Student: The target is a protein from Dikarya, the Hyphally-regulated cell wall protein N-terminal domain-containing protein, or possibly one domain of it: MKFATFLTAAAALLSYSNAFTLIVKDDGSEYDGLHLSSYPDGTNYGPVFLSDNNPTDFTYEGTLNVTDDESAALGVYQNQVEIGARADTKVSLHNHVFTYNGTSDCFRACTEVTAYQPGPFILFSKDEEYFAGKGCTPIRLEAAW

The starting design is an 88-residue minibinder: MDKEEKMRKLILFARLRSLFDEFVEENAERYAPVAPPGEPPLSTDVVDYISDEDAEMLAEQLAKENNIPLEEARQLMNDLLKYLRFLR

Structure prediction before any mutation:
Amino acid sequence: MKFATFLTAAAALLSYSNAFTLIVKDDGSEYDGLHLSSYPDGTNYGPVFLSDNNPTDFTYEGTLNVTDDESAALGVYQNQVEIGARADTKVSLHNHVFTYNGTSDCFRACTEVTAYQPGPFILFSKDEEYFAGKGCTPIRLEAAW
Amino acid sequence: MDKEEKMRKLILFARLRSLFDEFVEENAERYAPVAPPGEPPLSTDVVDYISDEDAEMLAEQLAKENNIPLEEARQLMNDLLKYLRFLR
Repeated sequence: MKFATFLTAAAALLSYSNAFTLIVKDDGSEYDGLHLSSYPDGTNYGPVFLSDNNPTDFTYEGTLNVTDDESAALGVYQNQVEIGARADTKVSLHNHVFTYNGTSDCFRACTEVTAYQPGPFILFSKDEEYFAGKGCTPIRLEAAW
Repeated sequence: MDKEEKMRKLILFARLRSLFDEFVEENAERYAPVAPPGEPPLSTDVVDYISDEDAEMLAEQLAKENNIPLEEARQLMNDLLKYLRFLR
């Protein structure tokens, strides 16, 4: 009985071992250790946030898709990191680092705009002037298992 | 505001963003002049040009779909317009 239960639990763990989250890795940042979260209750398309709970699980096969939802893909739309219905092939992982359009250093966590956000939005731009006045802090996101 | 209420508002906000994006796509010819030449208009291009009447219609649609007070949907629309301006 317990041995069979252990094998079932081990199979469930293997089912999730290829899924990963995205986490800020920056020892000096106030955001270090925060997770990329789509805020989970009803996998809606829309912006993602940095949060200390409810990390979104992804799989990567040329695009980043929400685990258990093949129609939901991580991408950048109108300078915002978001979950959308269309796969985004400019998104990648290079040595576990979240990358868009060939770069990993153009993401910033920016000032919250609404009172009901769980944390800051994640914006992307290669144009430094885009971030002026938005209260943004550079971040680096890495896959974590 | 408690966590459940924040989550409810965030879901409604995301739905309203989707309605706004659909409106822009459906009205792309109308808004073509506000976009960069040769590019389709984005919601961030349209945010300062949407009429009060059309914004009200989107708020009414959200309220009807989600069975919420129209005043709450109007507040969410104000939040969305602020957000789209922030993204620009």

Where do they meet?

Tutor: Mostly on target loops carrying Tyr39, Gln78 and the stretch from Val113 to Pro118, beside strand residues Phe49, Gln80 and Phe121. The binder's first and fourth helices supply most contacts. All structures and outcomes here are computed, not measured.

Student: Binder Met7, in the first helix, rests against target Tyr39. Does Met7→Arg improve, impair or maintain binding?

Tutor: It likely maintains it. Arginine lies against target Pro40 instead, perhaps an even trade. The starting design remains the current lead.

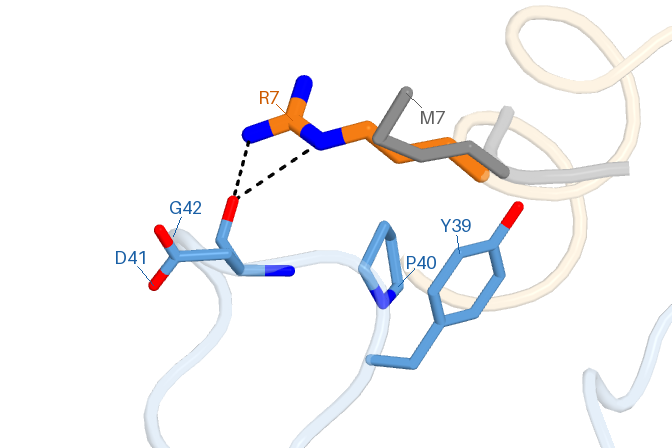
Met7→Arg near target Tyr39 and Pro40, with the old side chain gray, the new one orange and target residues blue. The close-ups each come from a single predicted structure, whose polar contacts are dashed; some don't hold up in repeat predictions, and the text doesn't count them.

Student: In the fourth helix, Tyr83 hydrogen-bonds to target Gln80 and contacts Phe121, while Leu87 meets target Leu123 and bonds through its backbone to Tyr130. Is Tyr83→Phe/Leu87→Phe a stronger or weaker candidate?

Tutor: Much weaker, the predictions suggest. No reliable pose emerges. Losing the hydroxyl or adding bulk at 87 could be responsible.

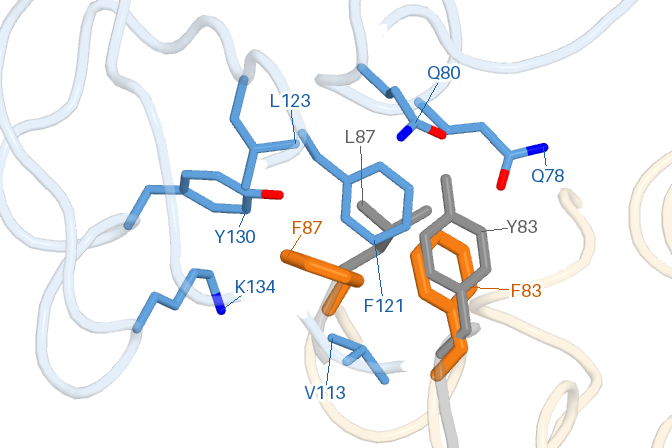
Tyr83→Phe/Leu87→Phe laid onto the earlier pose, near target Gln80, Phe121 and Leu123.

Student: Binder Asp79 hydrogen-bonds to target Tyr116, and Lys82 leans on target Val113. Does Asp79→Tyr/Lys82→Ala gain or lose affinity?

Tutor: It is predicted to lose affinity. Tyr79 touches target Tyr116 without the hydrogen bond, and Ala82 makes no lasting contact. Either loss may matter, despite a new salt bridge from binder Arg17 to target Glu82.

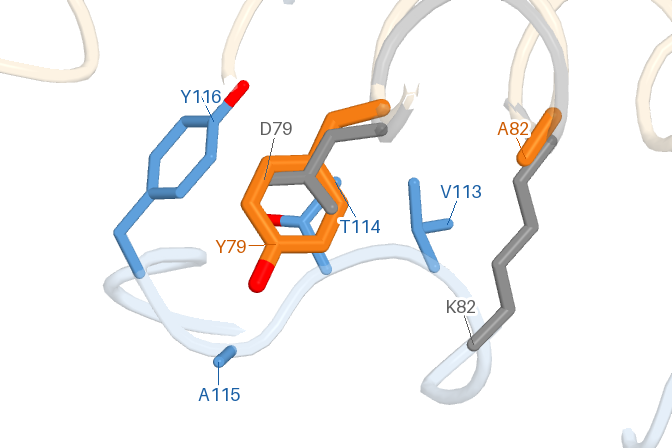
Asp79→Tyr/Lys82→Ala beside target Val113 and Tyr116.

Student: Lys3, early in the first helix, only grazes target Tyr39. Is the effect of Lys3→Ala positive, negative or null?

Tutor: About null, as modelled. Alanine has no stable contact, and the lysine probably contributed little. We keep the starting design.

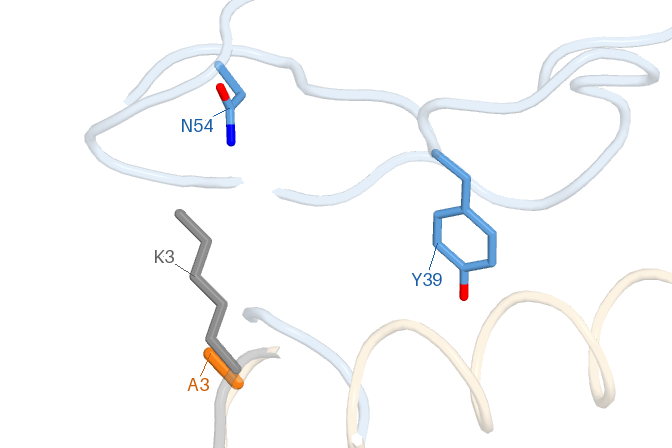
Lys3→Ala near target Tyr39 and Asn54.

Student: Further along, Ala14 just brushes target Tyr45. What does Ala14→Val do to binding?

Tutor: It likely improves it. Valine reaches target Tyr39, and binder Arg17 gains the salt bridge to target Glu82. A slightly larger nonpolar group plausibly fills spare room beside the ring. This design becomes the current lead.

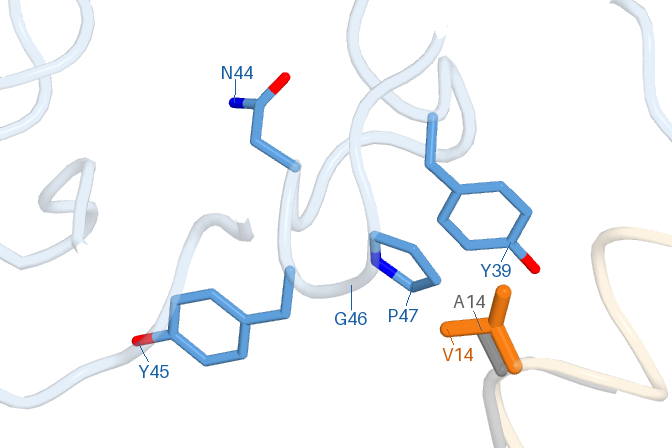
Ala14→Val beside target Tyr39 and Tyr45.

Student: Binder Lys82 still sits against target Val113. Would Lys82→Leu be stronger or weaker?

Tutor: Weaker, by prediction. Leucine finds no steady partner, and the binder loses contacts with target Phe49, Cys110 and Phe121. Lysine's long, flexible chain may suit this spot better than a shorter one.

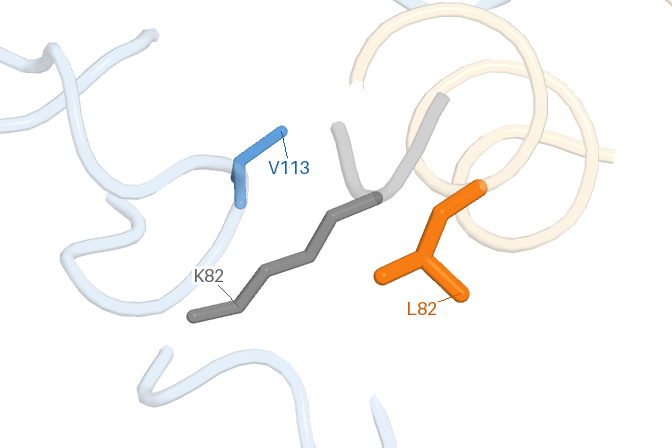
Lys82→Leu near target Val113.

Student: Arg17, in the first helix, hydrogen-bonds to target Gln80 and pairs with target Glu82. Does Arg17→Leu gain or lose affinity?

Tutor: It loses a great deal of predicted affinity. Leucine can form neither bond, the pose shifts, and contacts with target Phe49, Val113 and Phe121 disappear. The arginine probably anchors the binder's position.

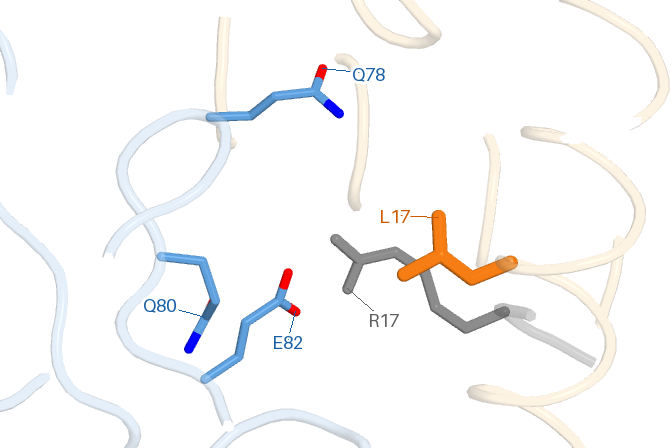
Arg17→Leu near target Gln80 and Glu82.

Student: In the current lead, Met7 touches target Pro40, and Leu87 meets target Gln80, Leu123 and Tyr130. What is the effect of Met7→Val/Leu87→Phe?

Tutor: Strongly negative, as computed. Val7 falls out of contact. Phe87 adds target Asn79 and Val113, but the binder's first helix loses target Phe49 and Thr114. The ring may pry the surfaces apart: both designs containing it fare badly, though neither isolates it.

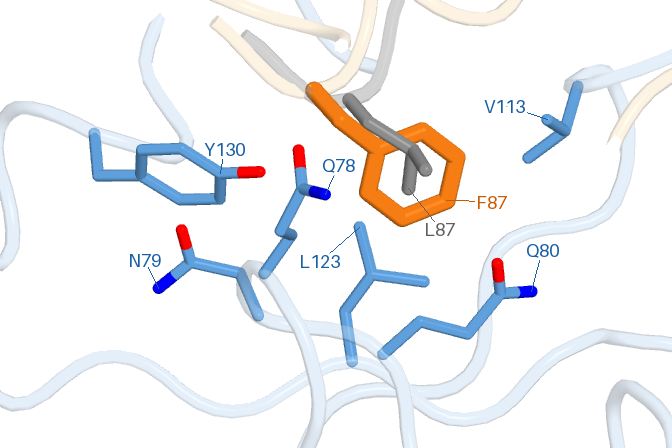
Leu87→Phe among target Asn79, Gln80, Val113 and Leu123.

Student: Binder Tyr83 now lies against target Val113 and Phe121 while bonding to Gln80. Does Tyr83→Glu improve or impair binding?

Tutor: It likely impairs it severely. Glutamate keeps only target Val113. Tyrosine offers a ring for packing and a hydroxyl for bonding, and a short, charged side chain apparently replaces neither here.

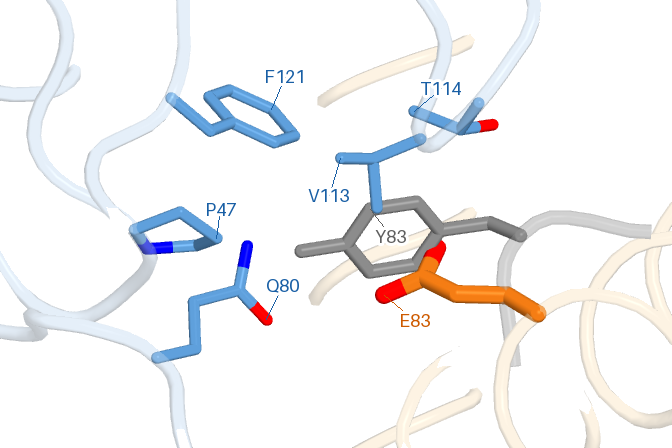
Tyr83→Glu near target Gln80, Val113 and Phe121.

Student: Leu10, in the first helix, nestles among target Tyr39, Phe49, Tyr116 and Pro118. With that same Tyr83 changed too, is Leu10→Val/Tyr83→Arg stronger or weaker?

Tutor: Far weaker, the modelling suggests. Val10 no longer reaches target Phe49 or Pro118. Arg83 keeps target Gln80 and Phe121 and adds a salt bridge to Glu112, so polar bonds alone seem insufficient. Either the smaller residue at 10 or the missing ring at 83 could be costly.

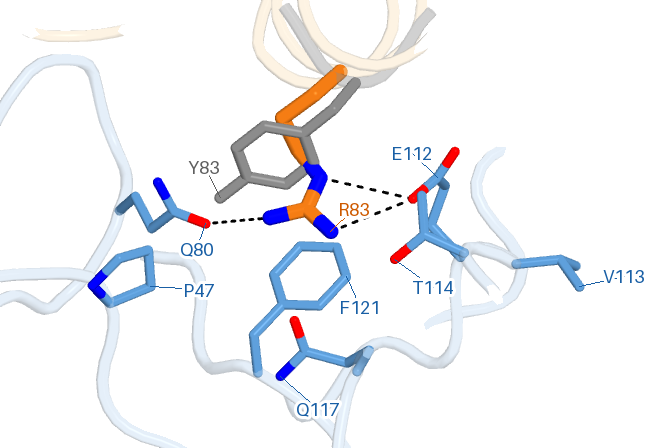
Tyr83→Arg near target Gln80, Glu112 and Phe121.

Student: Take Leu10 in that pocket again, plus the terminal Arg88, which skims target Tyr130 and Lys134. Does Leu10→Phe/Arg88→Leu gain or lose affinity?

Tutor: Neither; predicted affinity is about unchanged. Phe10 trades target Phe49 for Phe121, Leu88 hardly touches anything, and the fourth helix sheds some contacts. Gains and losses may cancel, and the Ala14→Val design remains the current lead.

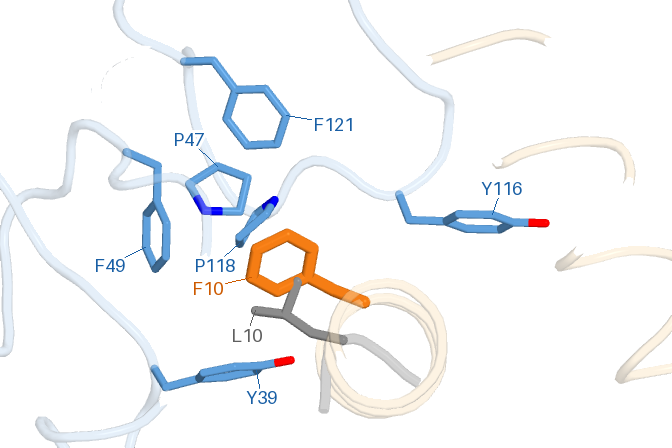
Leu10→Phe among target Tyr39, Phe49, Pro118 and Phe121.

Student: Leu12 is in the first helix but has no regular target contact. What is the effect of Leu12→Met?

Tutor: Essentially null in the predictions. Methionine also stays clear of the target, which probably explains it. The edit is not kept.

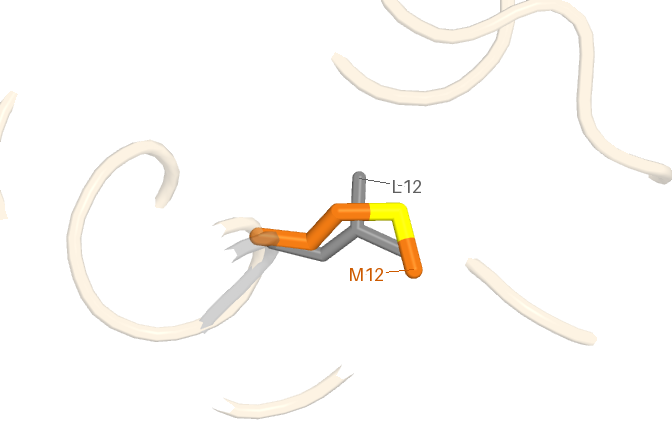
Leu12→Met, with no target residue close enough to draw.

Student: Binder Phe86 contacts target Cys110, Val113 and Lys134, and Leu10 occupies its aromatic pocket. Does Leu10→Phe/Phe86→Leu improve, impair or maintain binding?

Tutor: It likely improves it. Phe10 now reaches both target Phe49 and Phe121, along with Pro47, Tyr116 and Pro118. Leu86 gives up Cys110 but retains its backbone bond to Lys134. The pocket may be better filled, but Phe10 brought no net gain alongside Arg88→Leu, so credit belongs to the pair. Both edits enter the current lead.

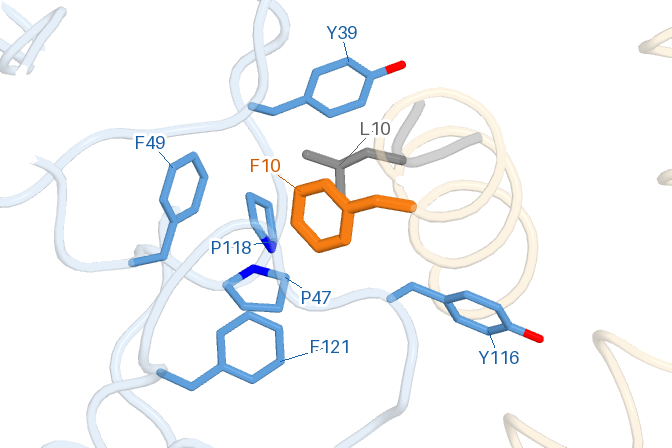
Leu10→Phe among target Pro47, Phe49, Pro118 and Phe121.

Student: Next to that Phe10, binder Lys9 lies along target Tyr116. Is Lys9→Arg/Phe10→Asn stronger or weaker?

Tutor: Weaker, as modelled. Arg9 keeps target Tyr116. Asn10 hydrogen-bonds to the target backbone at Tyr116 and Gln117 but leaves Pro47, Phe49 and Phe121. Those bonds probably cannot repay the lost nonpolar packing, although the edits are not separated.

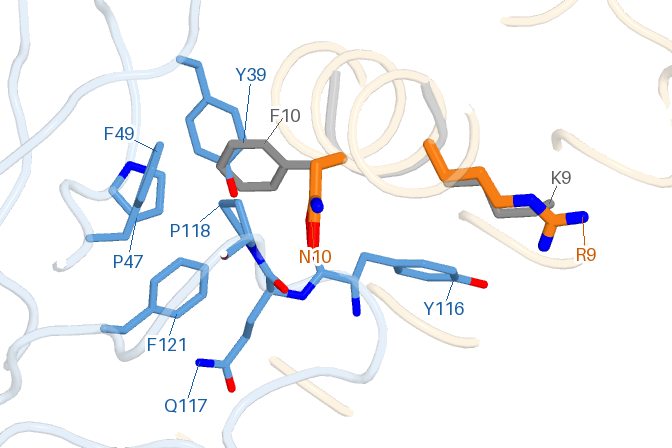
Lys9→Arg/Phe10→Asn near target Phe49, Tyr116, Gln117 and Phe121.

Student: Binder Met1 touches target Tyr116, and Phe13 covers target Thr114 and Tyr116. Does Met1→Phe/Phe13→Met gain or lose affinity?

Tutor: Neither; computed affinity hardly moves. Met13 keeps both partners, suggesting that a ring is optional there. Phe1 loses contact, and the second helix's backbone bonds to target Gln78 go, at no apparent net cost. The current lead stands.

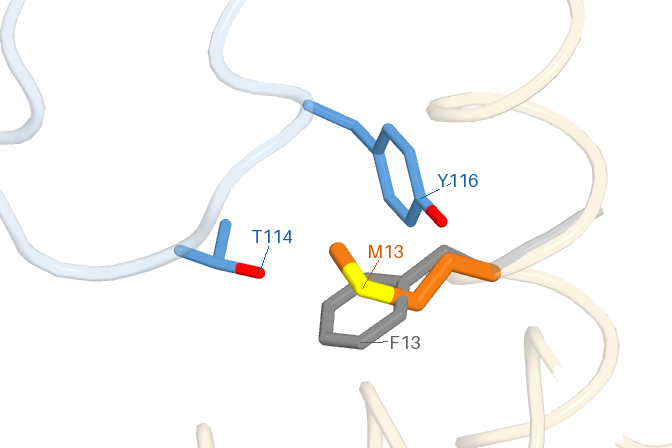
Phe13→Met beside target Thr114 and Tyr116.

Student: Binder Lys6 rests on target Tyr116, and Leu86 meets target Val113 and Lys134. Is the effect of Lys6→Leu/Leu86→Lys positive, negative or null?

Tutor: Positive, by prediction. Leu6 lies against target Tyr116 and Gln117. Lys86 keeps target Val113 and the backbone bond to Lys134, adding hydrogen bonds to the backbone of Glu112 and Gly133. Its amine plausibly suits exposed carbonyls, though either edit could drive the gain. Both are carried forward.

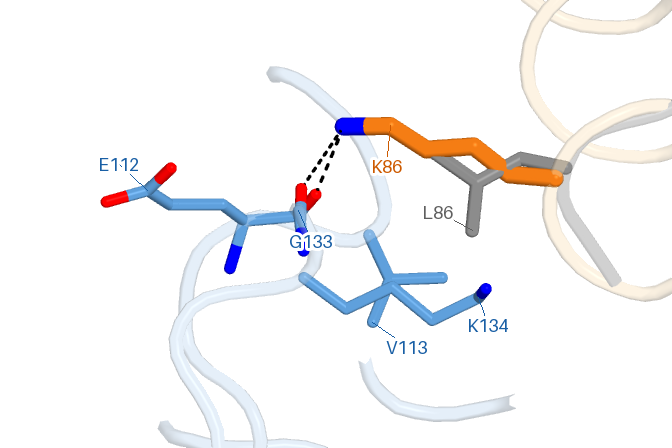
Leu86→Lys near target Glu112, Val113, Gly133 and Lys134.

Student: Which design is best overall?

Tutor: That one, which carries Lys6→Leu/Leu10→Phe/Ala14→Val/Phe86→Lys relative to the start. It is predicted to bind far better, with a confidently modelled interface: MDKEELMRKFILFVRLRSLFDEFVEENAERYAPVAPPGEPPLSTDVVDYISDEDAEMLAEQLAKENNIPLEEARQLMNDLLKYLRKLR

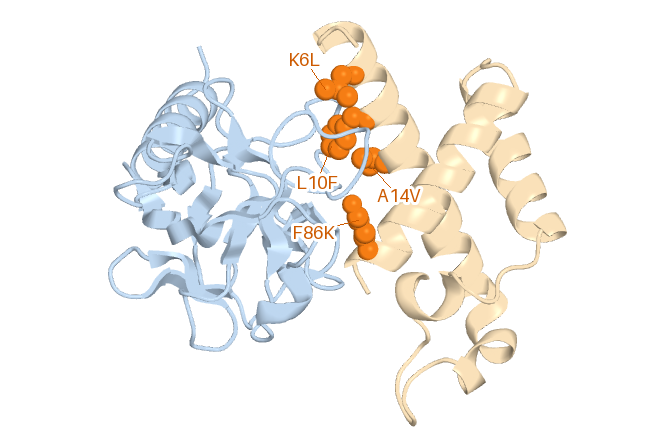
The final complex, with the target pale blue, the binder pale orange and side chains that differ from the start as orange spheres.

Student: So what does this target want from a binder?

Tutor: The predictions favor a large nonpolar residue at binder position 10, reaching target Phe49, Pro118 and Phe121, with valine at 14. They favor Arg17 facing target Glu82, and Tyr83 both packing and bonding to target Gln80. Around target Tyr116, the best design places Leu6, Lys9, Phe13 and a hydrogen-bonding Asp79. It also keeps Lys82 and Leu87, and uses Lys86 to reach the target backbone.

They disfavor leucine at 17 or 82 and glutamate at 83. On the evidence of paired edits only, they also discourage small or polar residues at 10, other replacements for Tyr83, and phenylalanine at 87. The edits at 3 and 12, outside the main contact surface, make little predicted difference.